# Design review: a nanobody against bacterial glutaredoxin

Target, bacterial glutaredoxin: MINNNSAIIVYSTSWCGPCASAKRLLKEKGFSFDEVDIEENGMTREDLYEKTGGRTVPQIVVDGKTIGGYNNLLELESDGMLIV

Starting nanobody, numbered sequentially along the chain: QVQLQESGGGLVQAGGSLRLSCAASGRSFGLYDMGWFRQAPGKEREFVAAIRVGSGRTKYVDSVKGRFTISRDNSKNTVYLEMNSLKPEDTAVYYCGAMRPDRINVPRPEEYDYWGQGTQVTVSS

Folding the sequences together gives this model.
Amino acid sequence: MINNNSAIIVYSTSWCGPCASAKRLLKEKGFSFDEVDIEENGMTREDLYEKTGGRTVPQIVVDGKTIGGYNNLLELESDGMLIV
Amino acid sequence: QVQLQESGGGLVQAGGSLRLSCAASGRSFGLYDMGWFRQAPGKEREFVAAIRVGSGRTKYVDSVKGRFTISRDNSKNTVYLEMNSLKPEDTAVYYCGAMRPDRINVPRPEEYDYWGQGTQVTVSS
Repeated sequence: MINNNSAIIVYSTSWCGPCASAKRLLKEKGFSFDEVDIEENGMTREDLYEKTGGRTVPQIVVDGKTIGGYNNLLELESDGMLIV
Repeated sequence: QVQLQESGGGLVQAGGSLRLSCAASGRSFGLYDMGWFRQAPGKEREFVAAIRVGSGRTKYVDSVKGRFTISRDNSKNTVYLEMNSLKPEDTAVYYCGAMRPDRINVPRPEEYDYWGQGTQVTVSS
């Protein structure tokens, strides 16, 4: 379950449709999140893997645990797990 | 933003064990990579161990591998350092640090944004 007290990090790039969709969903649901643009921070895909366990964007980390990308967030929404 | 408080230091005989804790308050612990560093008198602060947010991957300096274990409990906003088979060379002030998610290099103390005040560990021979 993800709520308005959850600590959320979204690892993204600027030209990434699923990243934009993930951020939009979180914002529309009223969640706060920290956004990390991996290109702006000089983070390679191996650095992303080291930090999150995944090499693609987006990577969404909730309360210190990676949940995956946009499809994983959509599954949580469809299961009623995104509660503000 | 985040406040860090170390505890669990003390005097211990060589071969003994200690468990250090670093409690975080303020902004959520789940945003940060966490590290343990140590500083002996007259020496620079050196990397001991780190644990990633997200993946949970760990990294250790070679001199502590197999003896020290870093772990985190996100529900308690606490990171731990279990220290076993302690040696006099492990004597130092131990500091925990927190690194923002946009930082990369966990062994580099310059990349850590927040530090605790330290806890003394003394290992007698």

Every structure and binding outcome here is a computed prediction, not a measurement.

## Round 1: L31K+S55G+D102T

The likely effect of L31K+S55G+D102T is that binding gets much weaker. In CDR1, K31 keeps the leucine's contacts with target A7 and I9 and forms a salt bridge to target D34, while binder R27 loses its own. In CDR3, T102 adds target N41 to its contact with V36. In CDR2, glycine gives up the hydrogen bonds from S55 to the backbone of target E50 and K51, and binder P101 loses its bond to K51 too. Losing this hold on the helix may be the main cost, though no edit is isolated.

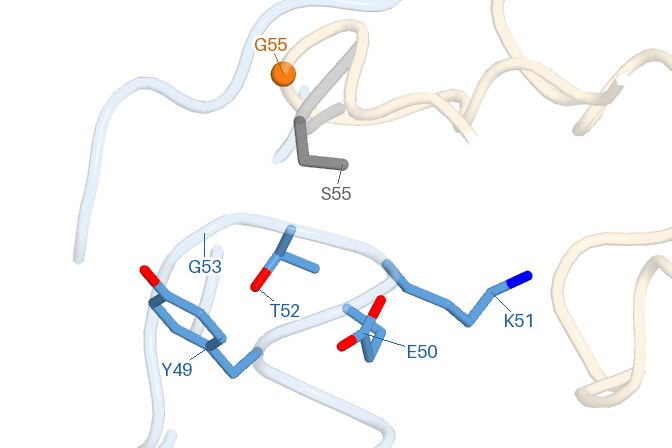
S55G beside target E50, K51 and T52, with the old side chain gray, the new one orange and target residues blue. These views use one predicted model apiece and draw its polar contacts as dashes; only those that persist from model to model count as bonds in the text.

## Round 2: G30I

Under the G30I variant, interaction with the target is predicted to be disfavoured. The CDR1 glycine only grazes the target, whereas isoleucine rests against target loop residues A7 and D63. Elsewhere, binder R27 loses its salt bridge and binder P101 leaves target V36. A branched hydrocarbon may be a poor neighbour for the charged D63.

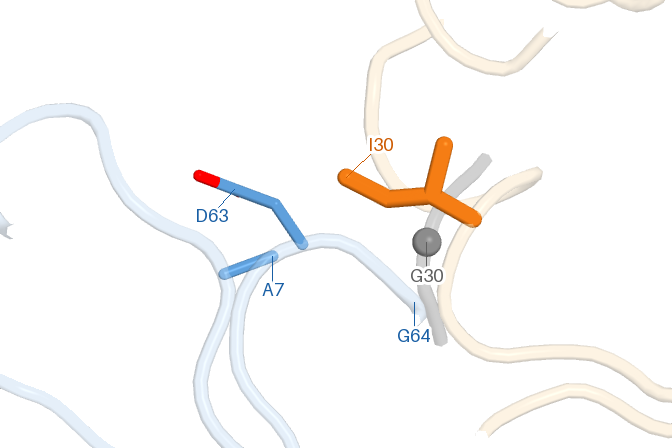
G30I with target A7, D63 and G64.

## Round 3: G54A+D102T

Variant G54A+D102T, modelled against the target: a large loss in affinity. In the parent sequence, G54 of CDR2 makes backbone hydrogen bonds with target G64 and T66, and D102 lies against target V36. The variant cannot be placed reliably, so there are no new contacts to explain the loss or assign it to either edit.

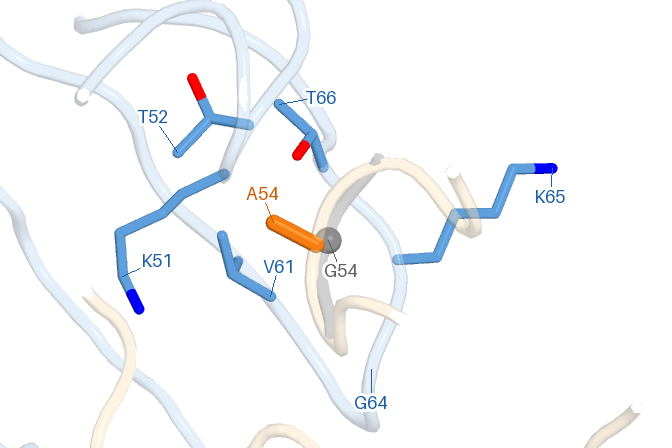
G54A near target V61, G64 and T66, with the variant laid onto the earlier design's pose.

## Round 4: L31A+V53T+I104P

The likely effect of L31A+V53T+I104P is a steep drop in binding. Three hydrophobic contacts are altered at once: binder L31 with target A7 and I9, binder V53 with target G64, and binder I104 with target M43 and D47. Alanine is shorter, threonine more polar and proline more restrictive for the backbone. Any could matter, and the variant's position on the target is too uncertain to tell.

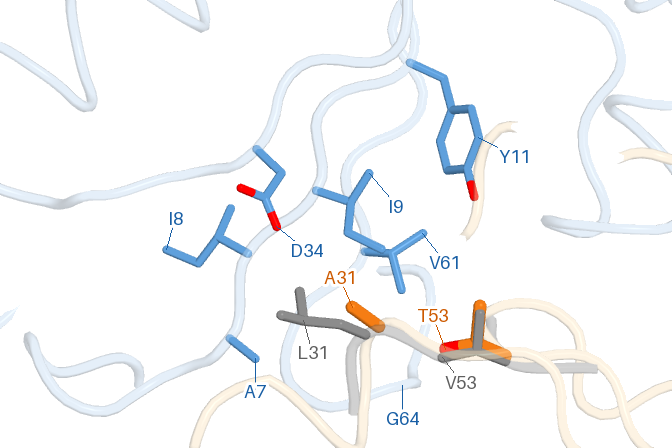
V53T and L31A with target A7, I9, V61 and G64.

## Round 5: G54F

Under the G54F variant, interaction with the target is expected to be strongly disfavoured. No dependable binding arrangement emerges. Binder G54 sits close enough to pair with the backbone of target G64 and T66, so there is probably no room for a phenyl ring.

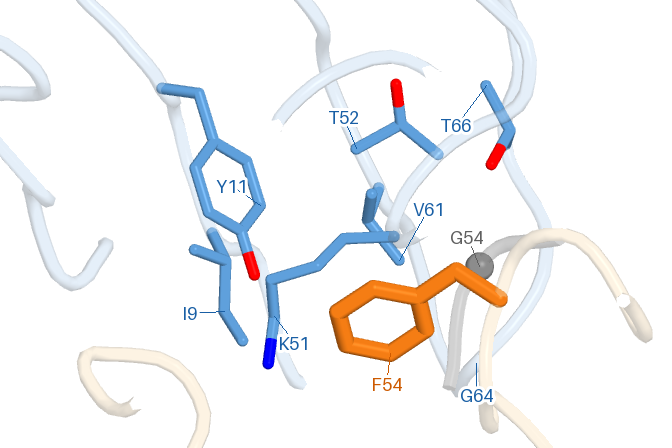
G54F among target Y11, V61, G64 and T66.

## Round 6: R27G+G54S

Variant R27G+G54S, modelled against the target: a loss in affinity. Glycine at binder position 27 removes the salt bridge to target D34. S54 meets target V61 in place of the glycine's backbone bonds. Binder V53 also leaves target G64, and binder S55 and framework N74 each lose a hydrogen bond. A hydroxyl may sit poorly against valine, but its effect cannot be separated from that of R27G.

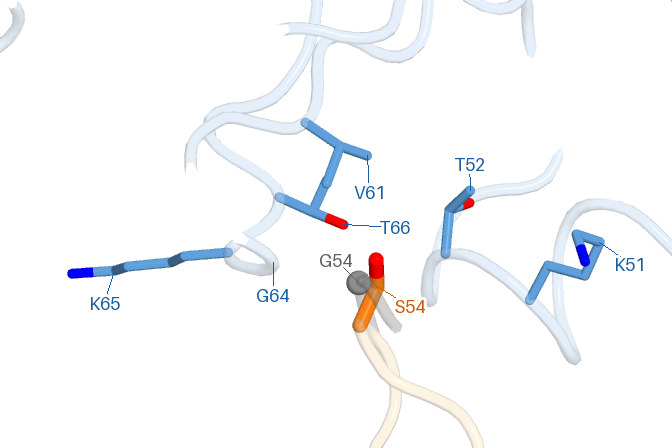
G54S with target V61, G64 and T66.

## Round 7: R27G+G54A+S55G

The likely effect of R27G+G54A+S55G is that binding gets far weaker. The salt bridge to target D34 goes, A54 only skims its surroundings, and G55 makes none of the serine's bonds to target E50 and K51. Binder N74 and P101 lose contacts as well. CDR2 appears to loosen, and S55G, shared with round 1, is a reasonable suspect.

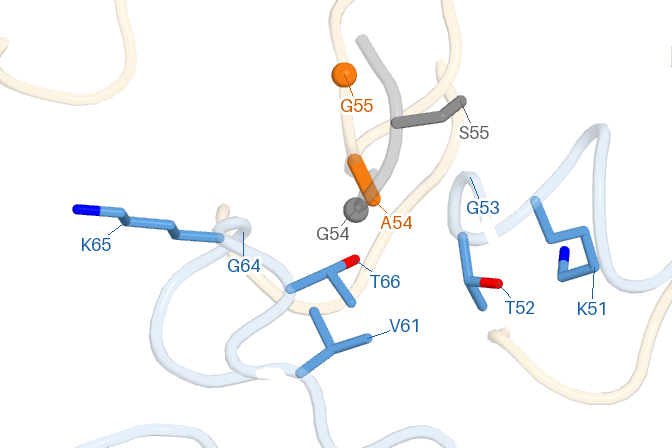
G54A and S55G with target K51, T52, V61 and G64.

## Round 8: V53M+S55Y

Under the V53M+S55Y variant, interaction with the target is predicted to be heavily disfavoured. The longer M53 reaches target Y11 instead of G64, and binder P101 gains a backbone bond to Y11 while leaving target V36. Y55 lies against target T52 and G53 but drops the serine's hydrogen bonds. The added bulk seems to shift the binder, trading polar anchors for less useful contacts.

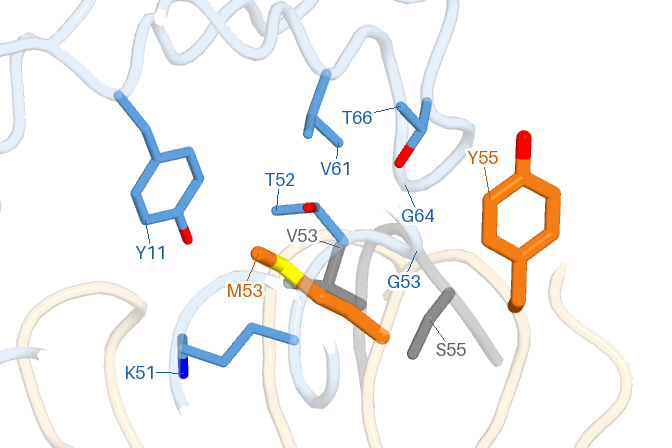
S55Y and V53M with target Y11, T52, G53 and G64.

## Round 9: R57L

Variant R57L, modelled against the target: essentially no change in affinity. In CDR2, R57 hydrogen-bonds to target Y49 and lies along Y49 and E50, whereas leucine only brushes E50. Binder R52 and K59 gain salt bridges to that glutamate, which may compensate. The parent sequence is still the starting design.

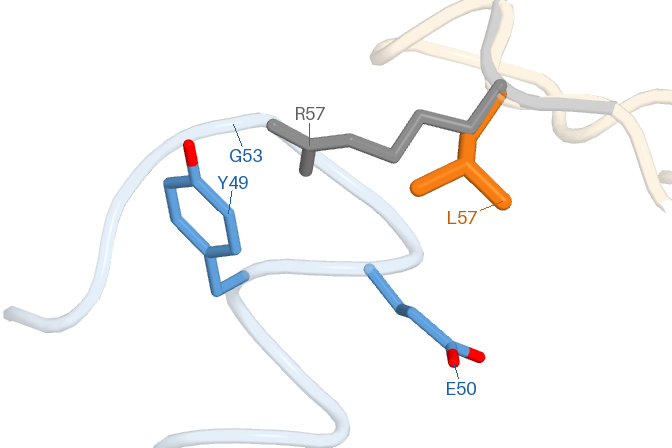
R57L with target Y49, E50 and G53.

## Round 10: G30S+G54A

The likely effect of G30S+G54A is that binding gets stronger. S30 settles against target D63, a plausible partner for a small polar side chain. A54 exchanges the glycine's backbone bonds for contact with target V61, where a methyl group suits the nonpolar surface. The gain comes although binder R27, N74 and P101 each lose a contact. Neither edit is isolated, but G54A, also present in rounds 3 and 7, is evidently acceptable in this company. Both edits enter the parent sequence.

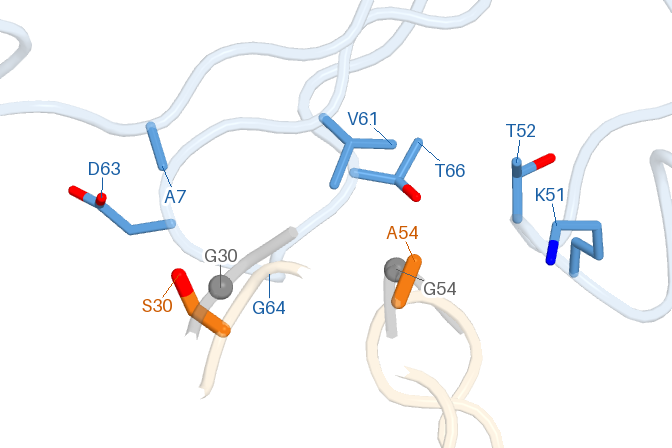
G54A and G30S with target A7, V61, D63 and G64.

## Round 11: D102T

Under the D102T variant, interaction with the target is expected to be sharply disfavoured. Threonine loses the aspartate's contact with target V36 and only just reaches target N41. Over in CDR2, R52 and R57 lose a contact and a salt bridge, respectively, with target E50. The effect seems to spread across the interface, suggesting a shift in how the binder sits.

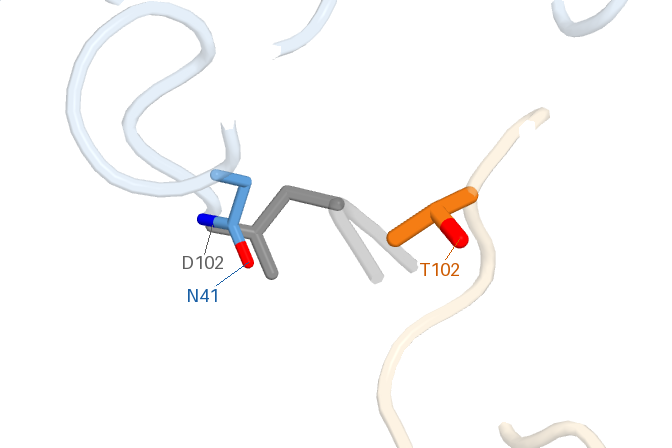
D102T near target N41, with the old binder laid onto the new pose.

## Round 12: R52Y

Variant R52Y, modelled against the target: a gain in affinity. Binder R52 lies against target E50 and K51, which puts its positive charge close to the lysine's. Tyrosine keeps both contacts with a neutral ring that can rest along those long side chains. Relief of charge repulsion is the likely reason for the gain, and Y52 joins the parent sequence.

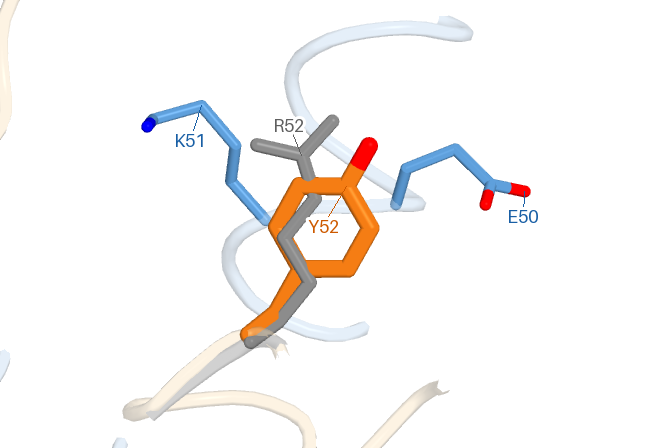
R52Y with target E50 and K51.

## Round 13: Y52W+S55H

The likely effect of Y52W+S55H is that binding weakens greatly. W52 keeps the tyrosine's contacts and adds a hydrogen bond to the backbone of target E50. H55 bonds to the backbone of target E50 and K51, but the serine's backbone-to-backbone pairing with K51 is gone. Binder A54 gains a bond to target T66, while binder R57 leaves E50. Two larger rings may crowd the helix, though the contacts alone hardly explain so large a loss.

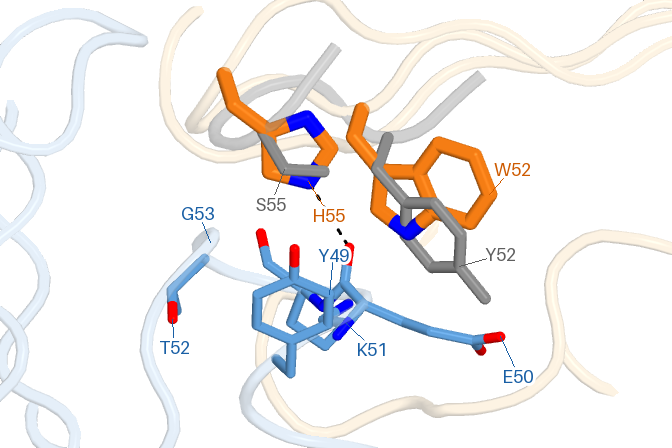
S55H and Y52W with target E50, K51 and T52.

## Round 14: D102R

Under the D102R variant, interaction with the target is predicted to be about the same. Arginine lies against target V36 just as aspartate does. Since reversing the charge makes so little difference, this contact probably depends little on it. The parent sequence keeps D102.

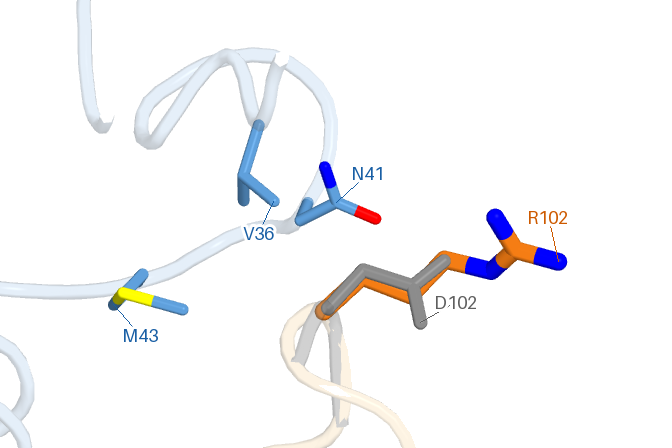
D102R with target V36, N41 and M43.

## Round 15: S30N+D33G

Variant S30N+D33G, modelled against the target: a large loss in affinity. N30 preserves the serine's contact with target D63. Glycine at position 33 of CDR1 removes the salt bridge to target K51 and offers nothing in its place. Leaving that lysine without its counter-charge is the likelier cause, although D33G is not tested alone.

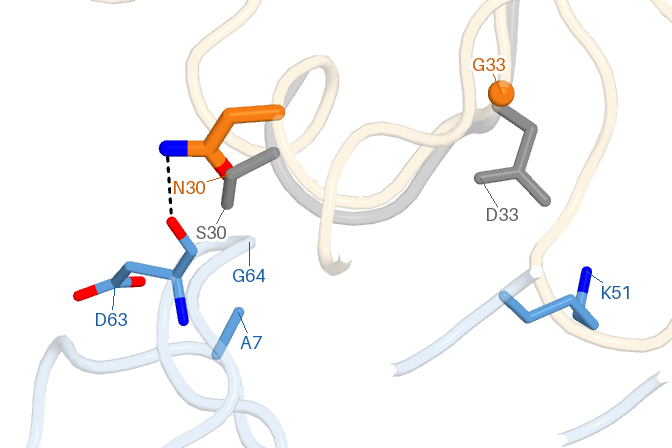
S30N and D33G with target K51, D63 and G64.

## Round 16: D102L+R103Y

The likely effect of D102L+R103Y is that binding gets much weaker. Although hydrophobic, L102 makes only a glancing contact with target V36. Y103 keeps the arginine's backbone hydrogen bond to target K51. These small changes in CDR3 contacts do not account for the size of the loss.

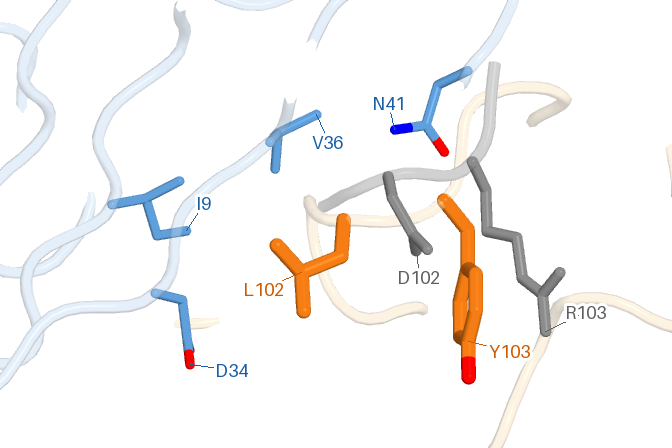
D102L and R103Y with target I9, D34, V36 and N41.

## Round 17: L31K+D102T+P107Y

Under the L31K+D102T+P107Y variant, interaction with the target is predicted to be favoured. The hydrocarbon stem of K31 covers target A7 and I9 as leucine does, while its amine pairs with target D34, restoring a salt bridge lost in round 10. T102 contacts both V36 and N41 on the target. Position 107 of CDR3 has no lasting target contact as proline or tyrosine, so any effect is probably indirect.

Two of these edits also appear in round 1, but here S55 is intact and the parent sequence differs. Given round 11, T102 appears to depend on its context. No single edit can take the credit, and all three are carried forward.

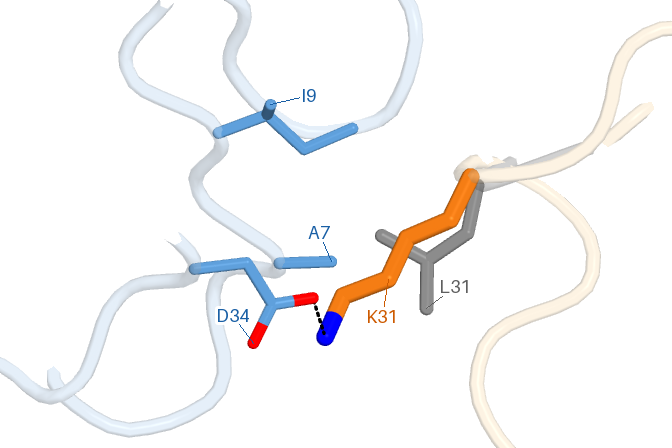
L31K with target A7, I9 and D34.

## Round 18: S55R

Variant S55R, modelled against the target: a loss in affinity. Arginine reaches target Y49 and G53 and bonds to the Y49 backbone, but abandons the serine's contacts with target E50, K51 and T52. Binder P101 loses its bond to K51, and binder I104 leaves target G42. This isolated edit suggests that a long side chain cannot reproduce the close fit of serine.

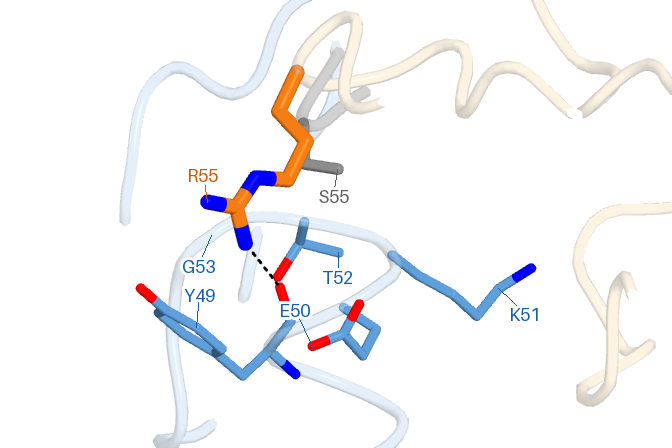
S55R with target Y49, E50, K51, T52 and G53.

## The resulting design

The best design comes from round 17 and carries G30S+L31K+R52Y+G54A+D102T+P107Y. It is predicted to bind far more strongly than the start, with a confidently modelled interface.

Final sequence: QVQLQESGGGLVQAGGSLRLSCAASGRSFSKYDMGWFRQAPGKEREFVAAIYVASGRTKYVDSVKGRFTISRDNSKNTVYLEMNSLKPEDTAVYYCGAMRPTRINVYRPEEYDYWGQGTQVTVSS

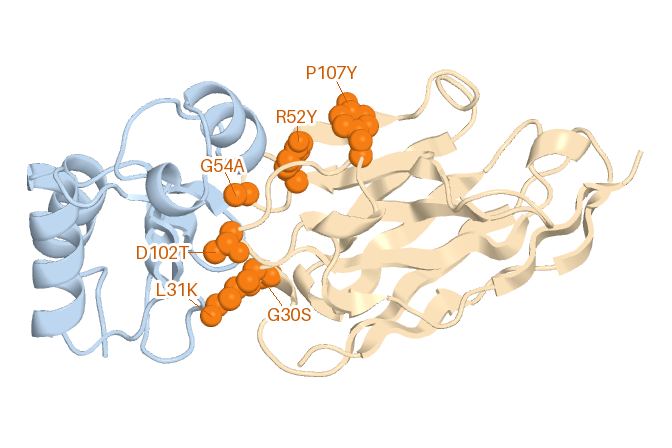
The final complex, with the target pale blue, the binder pale orange and side chains that differ from the start as orange spheres.

## What this target wants from a binder

The predictions favour a binder organised around target K51 and its helix. That lysine takes a salt bridge from binder D33 and backbone hydrogen bonds from binder S55, P101 and R103. Binder position 52 does better with neutral tyrosine than with arginine, and position 55 appears to need serine's small hydroxyl side chain. Binder R57 and K59 engage target Y49 and E50, although R57 can be replaced at little predicted cost.

Around this core, the favoured design has small residues in tight places: binder S30 by target D63, V53 by target G64 and A54 by target V61. Binder K31 supplies both a nonpolar stem for target A7 and I9 and a charge for target D34. Binder I104 covers target G42, M43 and D47. Position 102, beside target V36, accepts either charge, but threonine there is favoured only in combination.

The predictions argue against isoleucine at binder position 30, a large ring at 54, glycine or bulky side chains at 55 and, less directly, removing D33. They also caution against judging an edit by its added contacts, since several variants gain new ones while losing part of their hold on target K51.